# A Nanobody Against the Helical Face of a Response Regulator

A surface that mixes hydrocarbon, charge and neutral polar groups asks a binder to satisfy several kinds of chemistry at once. This site, on a response regulator transcription factor from a Chthoniobacterales bacterium, set leucine and isoleucine among arginines and small hydrogen-bonding side chains. All structures and outcomes here were computed, and none was measured.

Target sequence: MRVLIADDERAFATTFADLLRSCGHEVVDVVFSGLDAIRSYHRHRPDVVLMDFNMARLNGLTACRNILSSDPAGRIIFLTGVSNAADLDPLLSGAIASLRKPIKVQELEDVLRNLQGGPAAPAQADGK

Starting nanobody: EVQLVESGGGLVQAGGSLRLSCVASGITLSDSALAWYRQPPGNERDWVATIEGDDSVYADSVKGRFTVSRDNAKNTLYLQMNSLEPEDTATYYCWDSLHQIWGQGTLVTVSS

Folding the sequences together gives this model.
Amino acid sequence: MRVLIADDERAFATTFADLLRSCGHEVVDVVFSGLDAIRSYHRHRPDVVLMDFNMARLNGLTACRNILSSDPAGRIIFLTGVSNAADLDPLLSGAIASLRKPIKVQELEDVLRNLQGGPAAPAQADGK
Amino acid sequence: EVQLVESGGGLVQAGGSLRLSCVASGITLSDSALAWYRQPPGNERDWVATIEGDDSVYADSVKGRFTVSRDNAKNTLYLQMNSLEPEDTATYYCWDSLHQIWGQGTLVTVSS
Repeated sequence: MRVLIADDERAFATTFADLLRSCGHEVVDVVFSGLDAIRSYHRHRPDVVLMDFNMARLNGLTACRNILSSDPAGRIIFLTGVSNAADLDPLLSGAIASLRKPIKVQELEDVLRNLQGGPAAPAQADGK
Repeated sequence: EVQLVESGGGLVQAGGSLRLSCVASGITLSDSALAWYRQPPGNERDWVATIEGDDSVYADSVKGRFTVSRDNAKNTLYLQMNSLEPEDTATYYCWDSLHQIWGQGTLVTVSS
């Protein structure tokens, strides 16, 4: 997977990037603000963005909304240190998931597998 | 009733400048992250720039040539476009992240 990491906790972000690389993922960029996440998304077009909710210079929710406004197929996973779920709700944010730190790579891979692997939801989508 | 209205588009020769405006009604822009997007003819909508507070970021294709700013007293977002190139030809849209609304767009045509 081509991964963009946006998290203002530099030590976490760089360590997790190294861990993802050791597991065969490509980390296309590591950024530390919501504004830089927006720019890096459009520059690199990652398969997934790992987005910390609490960042200076634009929070993760607002960055998520900016990205999805022009790329509705964008896949954004919030990373959170706390259980403030209301703004992280996929129905409200458009993010595909939220994960509580500390995060294991397998937990992330499970999320991505479950969301990619569904047949385009054909049994439910037509609702006739 | 919330509305964004872009203006200032038109025909300009390559190397020229234009200033786009986006005036909001029914909302206050000062609390929002704001963005400019553009849609070239026959293509998808592309991100141009985002501003929040005093901070801004730009797409690589426009950095150094375009400047986003806002005037909170006039409830208006601006895009100053300098050194225009034919590839800048597009319909330009403003977008308000807080209310998740788009303007209707203003056409910029850059002739060679």

Residues are numbered sequentially along each chain, without an antibody scheme. In the starting model, the binder's framework laid Trp47 against target Ile38, Arg39 and His42, paired Asp60 with target Arg43, and hydrogen-bonded through Tyr37 to target Ser69 and the backbone of Asn66. Among the binding loops, CDR2 covered the region around target Leu35 and Leu58, while CDR3 met the helix bearing Arg65. This design served as the first lead.

## Step 1: Ala33 to Thr

Ala33 to Thr, in the binder's CDR1, had a neutral influence on predicted binding. Alanine had only grazed target Leu58 and Thr62. Threonine rested against both, and binder Glu52 gained contact with target Leu35, but the added packing brought no advantage. The starting design remained the current lead.

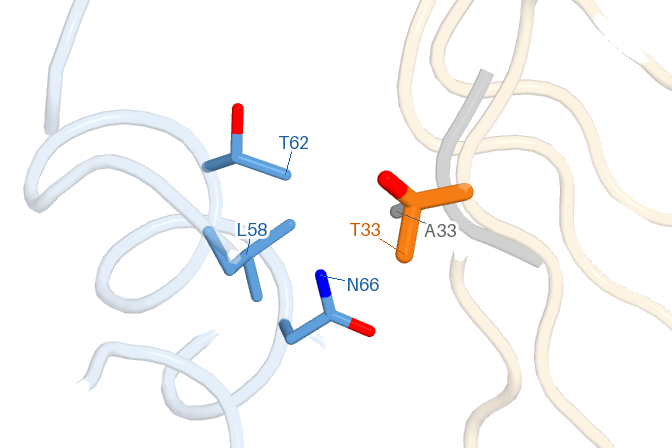
Ala33 to Thr, with the old side chain gray, the new one orange, and target Leu58, Thr62 and Asn66 blue. The close-ups each come from a single predicted structure, whose polar contacts are dashed; only those that persist from model to model count as bonds in the text.

## Step 2: Ser97 to Ala

Introducing Ser97 to Ala brought a steep decline in predicted binding. This CDR3 serine had lightly touched target Thr62, Arg65 and Asn66, yet without it the binder could not be placed reliably. Since only a hydroxyl was removed, that group probably mattered more than its faint contacts suggested.

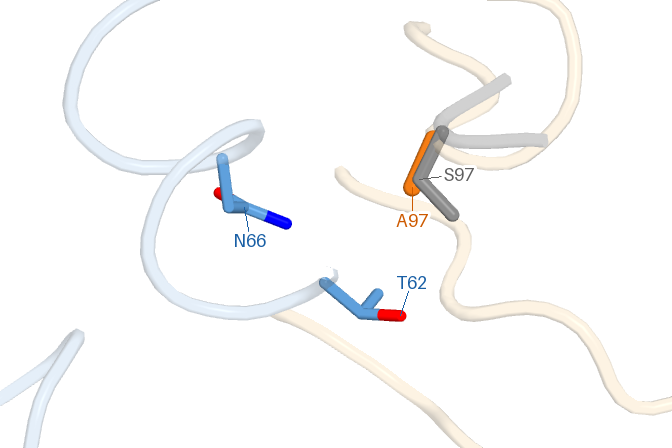
Ser97 to Ala beside target Thr62 and Asn66.

## Step 3: Ala35 to Gly, Thr50 to Arg, Asp55 to Glu

Together, these substitutions seemed to hurt modelled binding badly, leaving no dependable complex. Binder Ala35 had brushed target Asn66, Thr50 had lain against target Leu35 and Ile38, and Asp55 had paired with target Arg57. A long, charged arginine may have suited the hydrocarbon patch poorly, although its effect was not isolated.

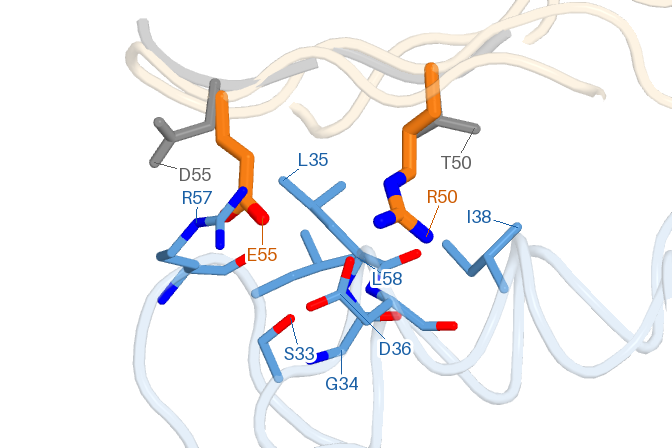
Thr50 to Arg and Asp55 to Glu, overlaid on the earlier pose near target Leu35, Ile38 and Arg57.

## Step 4: Ala33 to Phe

For Ala33 to Phe, predicted binding was far lower, and the binder's position became uncertain. The space beside target Leu58 and Thr62 had accommodated alanine and threonine, so an aromatic ring was plausibly too large.

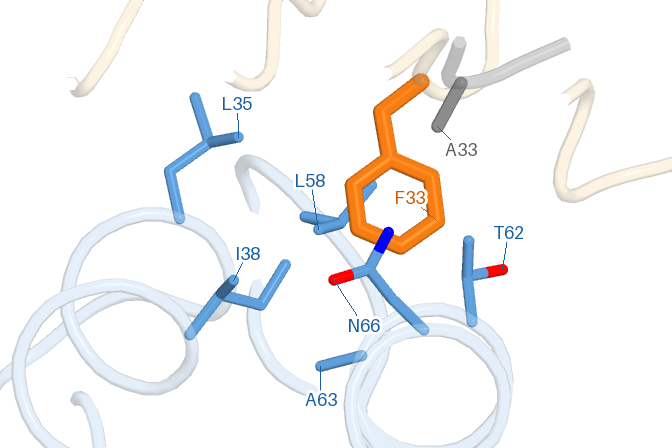
Ala33 to Phe among target Leu58, Thr62 and Asn66.

## Step 5: Val57 to Gly, Tyr58 to Phe, Ser97 to Phe

This variant showed a large loss of predicted affinity and no trustworthy binding geometry. Glycine removed the side chain that had met target Leu35, while the phenylalanines removed hydroxyls from binder Tyr58, near target Arg39, and Ser97, near target Asn66. The change at 97 was suspect after step 2, but the others could have contributed.

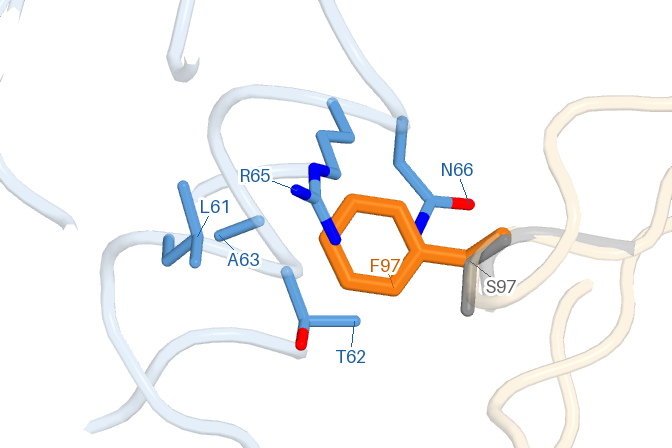
Ser97 to Phe, overlaid on the earlier pose near target Thr62, Arg65 and Asn66.

## Step 6: Ser97 to Tyr

Ser97 to Tyr, within CDR3, strongly disfavored predicted binding, and no convincing complex emerged. Tyrosine kept a hydroxyl but carried it at the end of a bulky ring. The site beside target Thr62 and Asn66 apparently needed that group close to the binder's backbone.

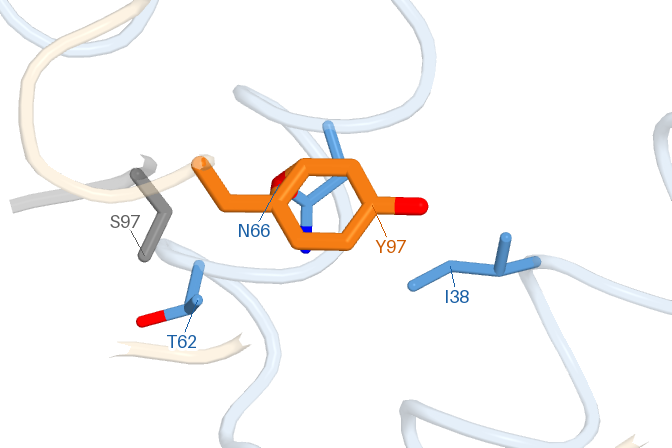
Ser97 to Tyr with target Ile38, Thr62 and Asn66.

## Step 7: Thr50 to Ser, Glu52 to Gly, Val57 to Ile

Making these CDR2 substitutions produced a sharp decline in expected binding, with the docking unresolved. The original residues had together covered target Leu35, Ile38 and Leu58. Trimming positions 50 and 52 may have uncovered that nonpolar patch, and glycine may also have loosened the loop.

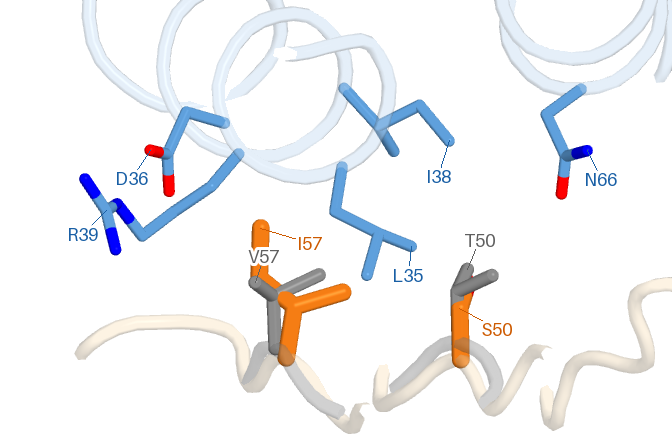
Val57 to Ile and Thr50 to Ser, overlaid on the earlier pose near target Leu35, Ile38 and Arg39.

## Step 8: Asp55 to Phe

Asp55 to Phe appeared to damage predicted binding severely. Aspartate had formed a salt bridge with target Arg57, which a neutral ring could not reproduce. The variant yielded no reliable structure, but loss of the charge pair was a reasonable explanation.

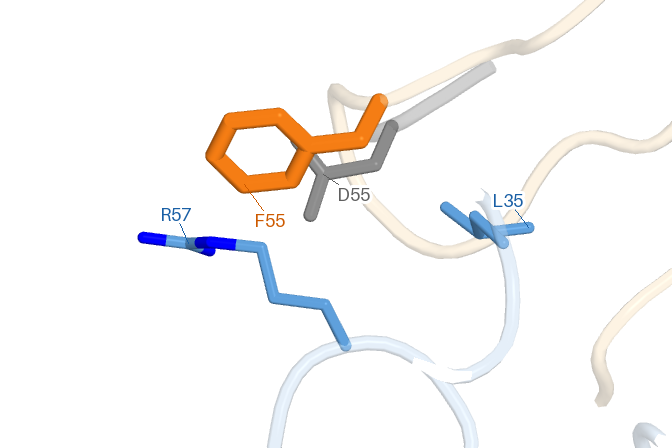
Asp55 to Phe beside target Leu35 and Arg57.

## Step 9: Ser32 to Asp, Glu52 to His, Ser97 to Ile

For this combination, computed binding was much lower and the interface undefined. Binder Ser32 had made no lasting contact, whereas Glu52 had leaned on target Leu58. Isoleucine again deprived binder position 97 of its hydroxyl, one possible cause among several.

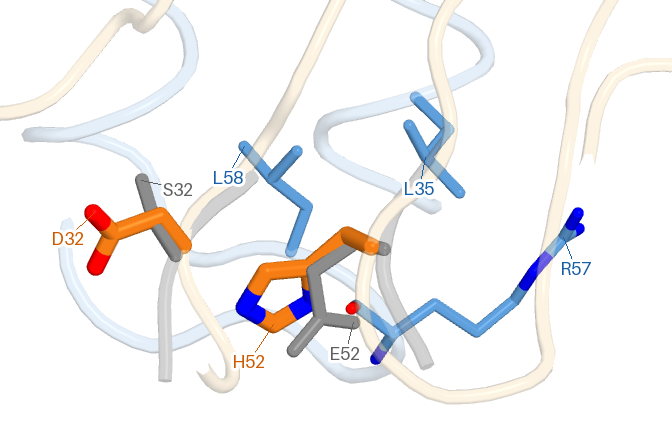
Glu52 to His and Ser32 to Asp with target Leu35, Arg57 and Leu58.

## Step 10: Ala33 to Leu, Thr50 to Arg, Glu52 to Phe, Asp55 to Tyr

The variant suffered a large predicted affinity loss and could not be docked with confidence. Every substitution added bulk around target Leu35, Arg57 or Leu58, and tyrosine removed the acid that had paired with Arg57. No single substitution could be judged from this result.

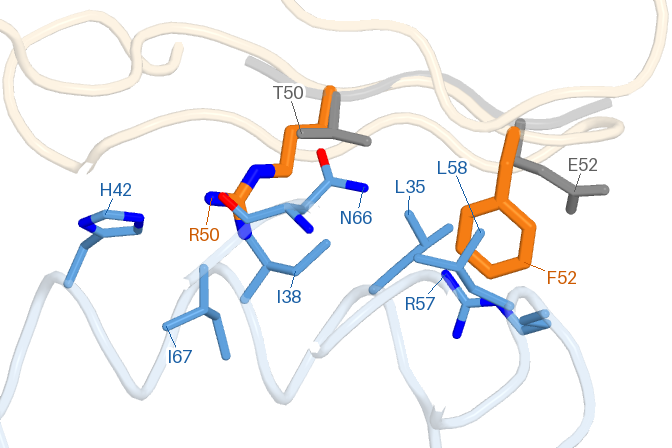
Glu52 to Phe and Thr50 to Arg, overlaid on the earlier pose near target Leu35, Ile38 and Leu58.

## Step 11: Ala33 to Asn, Glu52 to Tyr, Trp95 to Tyr, Leu98 to Gln

These substitutions across the binding loops heavily disfavored modelled binding. Binder Ala33 and Glu52 had bordered target Leu58, Trp95 had spanned target Arg65, Asn66 and Ser69, and Leu98 had skimmed Arg65. Without a credible new complex, the contacts could not identify the cause.

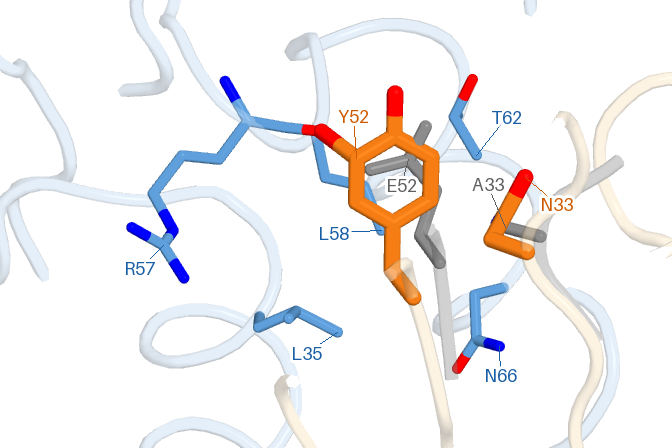
Glu52 to Tyr and Ala33 to Asn with target Leu35, Leu58 and Thr62.

## Step 12: Glu52 to Asp, Val57 to Tyr, Trp95 to Thr

Introducing this set led to a major decline in predicted binding and an unsettled placement. It shortened the binder's side chains facing target Leu58 and the Asn66 helix while enlarging the one against target Leu35. Gaps and crowding may both have resulted.

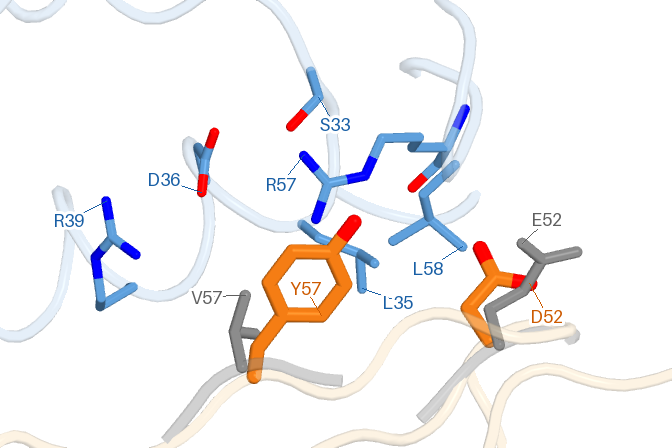
Val57 to Tyr and Glu52 to Asp, overlaid on the earlier pose near target Leu35, Arg39 and Leu58.

## Step 13: Thr50 to Leu, Asp55 to Arg, Tyr58 to Glu, Leu98 to Phe

This group seemed to hurt predicted binding greatly, and its contacts could not be established. Reversing the charge at binder position 55 would have set an arginine against target Arg57, a likely though unisolated liability. The starting design was still the current lead.

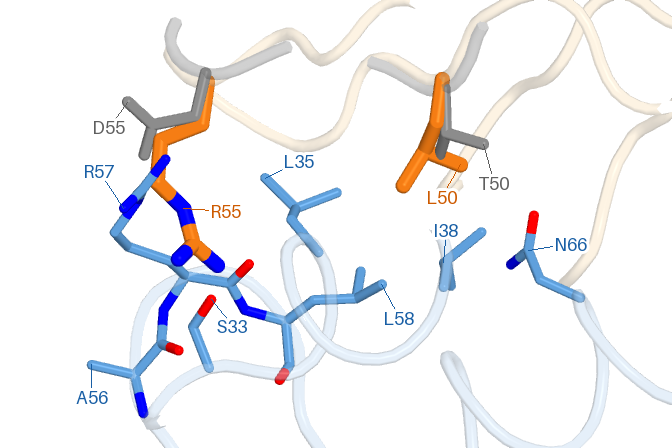
Thr50 to Leu and Asp55 to Arg, overlaid on the earlier pose near target Leu35, Ile38 and Arg57.

## Step 14: Tyr58 to Gln, Trp95 to Gln, Leu98 to Asn

For these substitutions, predicted binding was higher, and the variant became the current lead. Binder Gln95 exchanged tryptophan's broad packing for a hydrogen bond to target Ser69. Asn98 hydrogen-bonded to target Thr62, where leucine had merely skimmed Arg65, and binder position 58 stayed marginal beside target Arg39.

Elsewhere, binder Thr50 gained a hydrogen bond to target Asn66, while Ala33 and Tyr37 settled against target Leu58 and Ser69, respectively. Amides may have matched this polar helix better than large hydrophobic groups, though the credit belonged to the set.

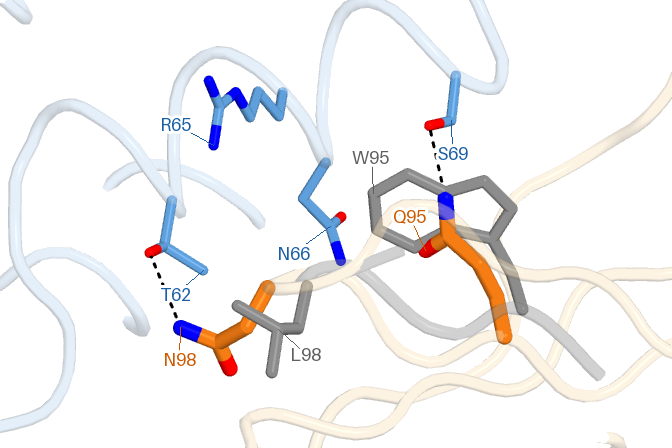
Trp95 to Gln and Leu98 to Asn with target Thr62, Arg65, Asn66 and Ser69.

## Step 15: Asp31 to Asn, Asp55 to Glu, Gln95 to Trp

This variant registered a loss of predicted affinity and was dropped. Binder position 31 stayed clear of the target. Glu55 formed a salt bridge with target Arg57, which the current lead's Asp55 scarcely reached. Trp95 recovered its packing but gave up the hydrogen bond to target Ser69.

The new packing by binder Ala33 and Tyr37 also vanished, as did a hydrogen bond from Ser97 to target Asn66. The large ring may have held its neighbors away from the target.

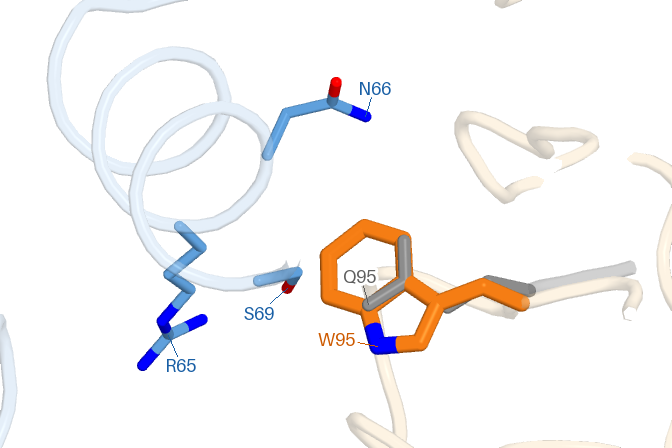
Gln95 to Trp against target Arg65, Asn66 and Ser69.

## Step 16: Thr28 to Ser, Gly53 to Glu, Asp55 to Glu, Ser97 to Thr

These substitutions within the binding loops favored predicted binding, and all passed into the current lead. Binder positions 28 and 53 had no persistent contact before or after. The longer Glu55 lay along target Arg57 and formed a salt bridge with it.

Where binder Ser97 had hydrogen-bonded to target Asn66, threonine nestled against Thr62, Arg65 and Asn66, although binder Asn98 lost its bond to Thr62. Adding a methyl while keeping the hydroxyl plausibly helped, as may glutamate's reach, but neither was tested alone.

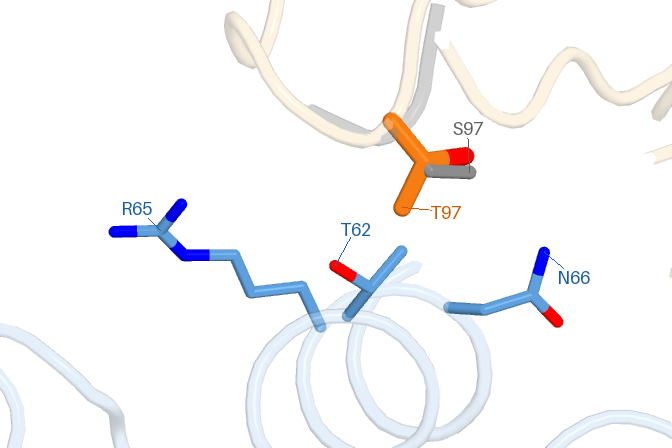
Ser97 to Thr with target Thr62, Arg65 and Asn66.

## Step 17: Glu55 to Asp, Gln58 to Tyr, Gln95 to Trp, Asn98 to Asp

Introducing these changes gave a steep decline in computed binding, so the current lead stood. Binder Asp55 kept the salt bridge to target Arg57, and position 58 remained peripheral. The likelier damage lay in CDR3, where Trp95 touched target Ser69 without hydrogen bonding and residue 98 lost a hydrogen bond from its backbone to target Arg65.

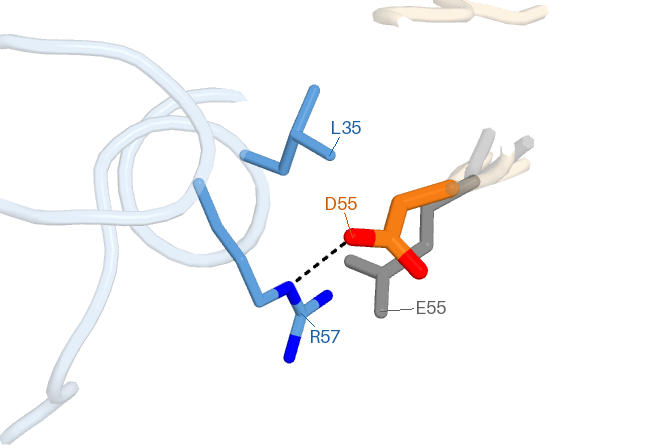
Glu55 to Asp beside target Leu35 and Arg57.

## Step 18: Glu52 to Phe

Glu52 to Phe helped predicted binding and was carried into the current lead. Glutamate had rested on target Leu35 and Leu58, and phenylalanine kept those contacts while adding Arg57. A ring probably suited the leucines and the arginine's flank better than a carboxylate did. In step 10, the same substitution had shown no benefit amid other changes to an earlier lead.

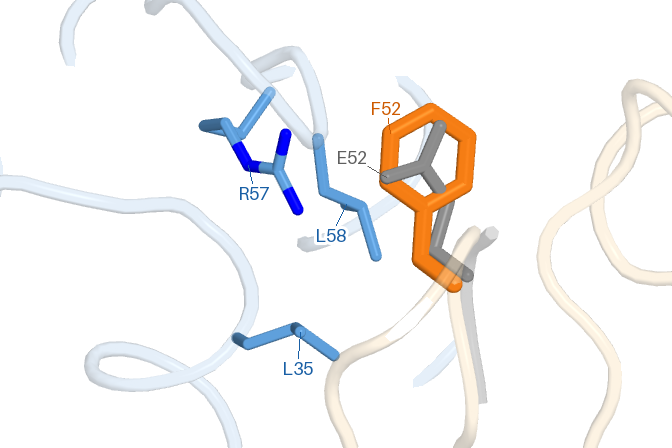
Glu52 to Phe among target Leu35, Arg57 and Leu58.

## Step 19: Phe52 to Asp, Glu55 to Asp, Gln95 to Trp, Thr97 to Ile

This variant showed a large loss of predicted affinity and was not kept. Binder Asp52 gained a hydrogen bond to the backbone of target Leu58 but lost contact with Arg57, whose salt bridge to binder residue 55 survived. Trp95 forfeited the hydrogen bond to target Ser69, and binder Ile97 and Tyr37 each lost one to target Asn66. Nonpolar packing apparently could not replace that network.

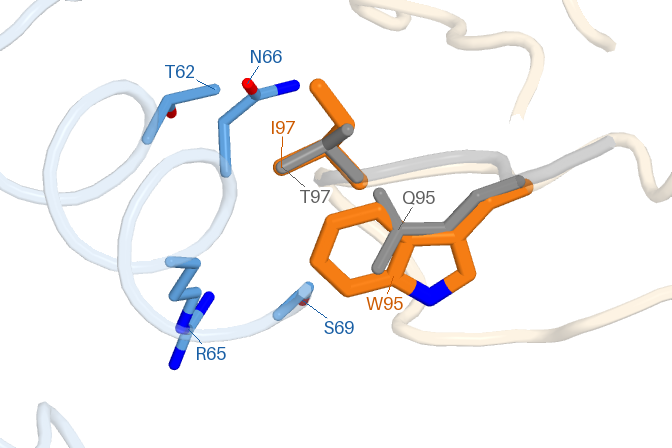
Thr97 to Ile and Gln95 to Trp with target Thr62, Arg65, Asn66 and Ser69.

## The resulting design

The best design came from step 18 and was predicted to bind far better than the start. Its new residues were Ser28, Phe52, Glu53, Glu55, Gln58, Gln95, Thr97 and Asn98.

Final sequence: EVQLVESGGGLVQAGGSLRLSCVASGISLSDSALAWYRQPPGNERDWVATIFEDESVQADSVKGRFTVSRDNAKNTLYLQMNSLEPEDTATYYCQDTNHQIWGQGTLVTVSS

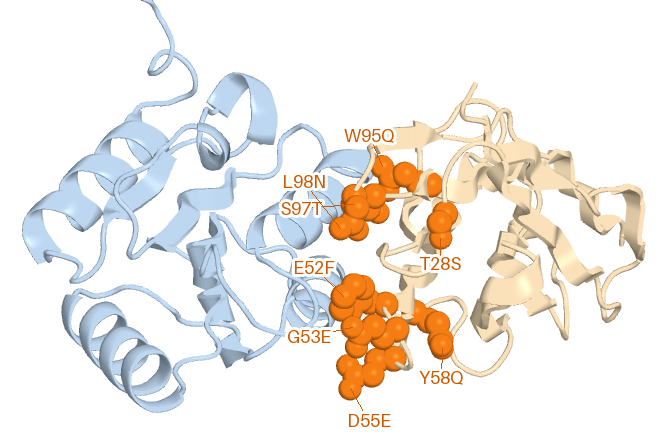
The whole final complex, with the target pale blue, the binder pale orange, and side chains differing from the start as orange spheres.

## What the target asked of a binder

Around target Leu35, Arg57 and Leu58, the predictions favored phenylalanine at binder position 52, the only gain traced to a single substitution, and an acid at 55 to pair with the arginine. Binder Thr50 and Val57 completed the cover over Leu35.

Along the polar helix, they favored compact hydrogen-bonding side chains: glutamine at binder position 95 for target Ser69, and threonine or serine at 97 for target Asn66. The binder's Tyr37, Trp47, Asp60, Gln100 and Trp102 also carried the modelled interface, but were never varied.

The predictions disfavored a ring at binder position 33, loss of the acid at 55, and loss or displacement of the hydroxyl at 97. Arginine at 50 and a return to tryptophan at 95 also accompanied lower predicted binding every time, although only in combinations.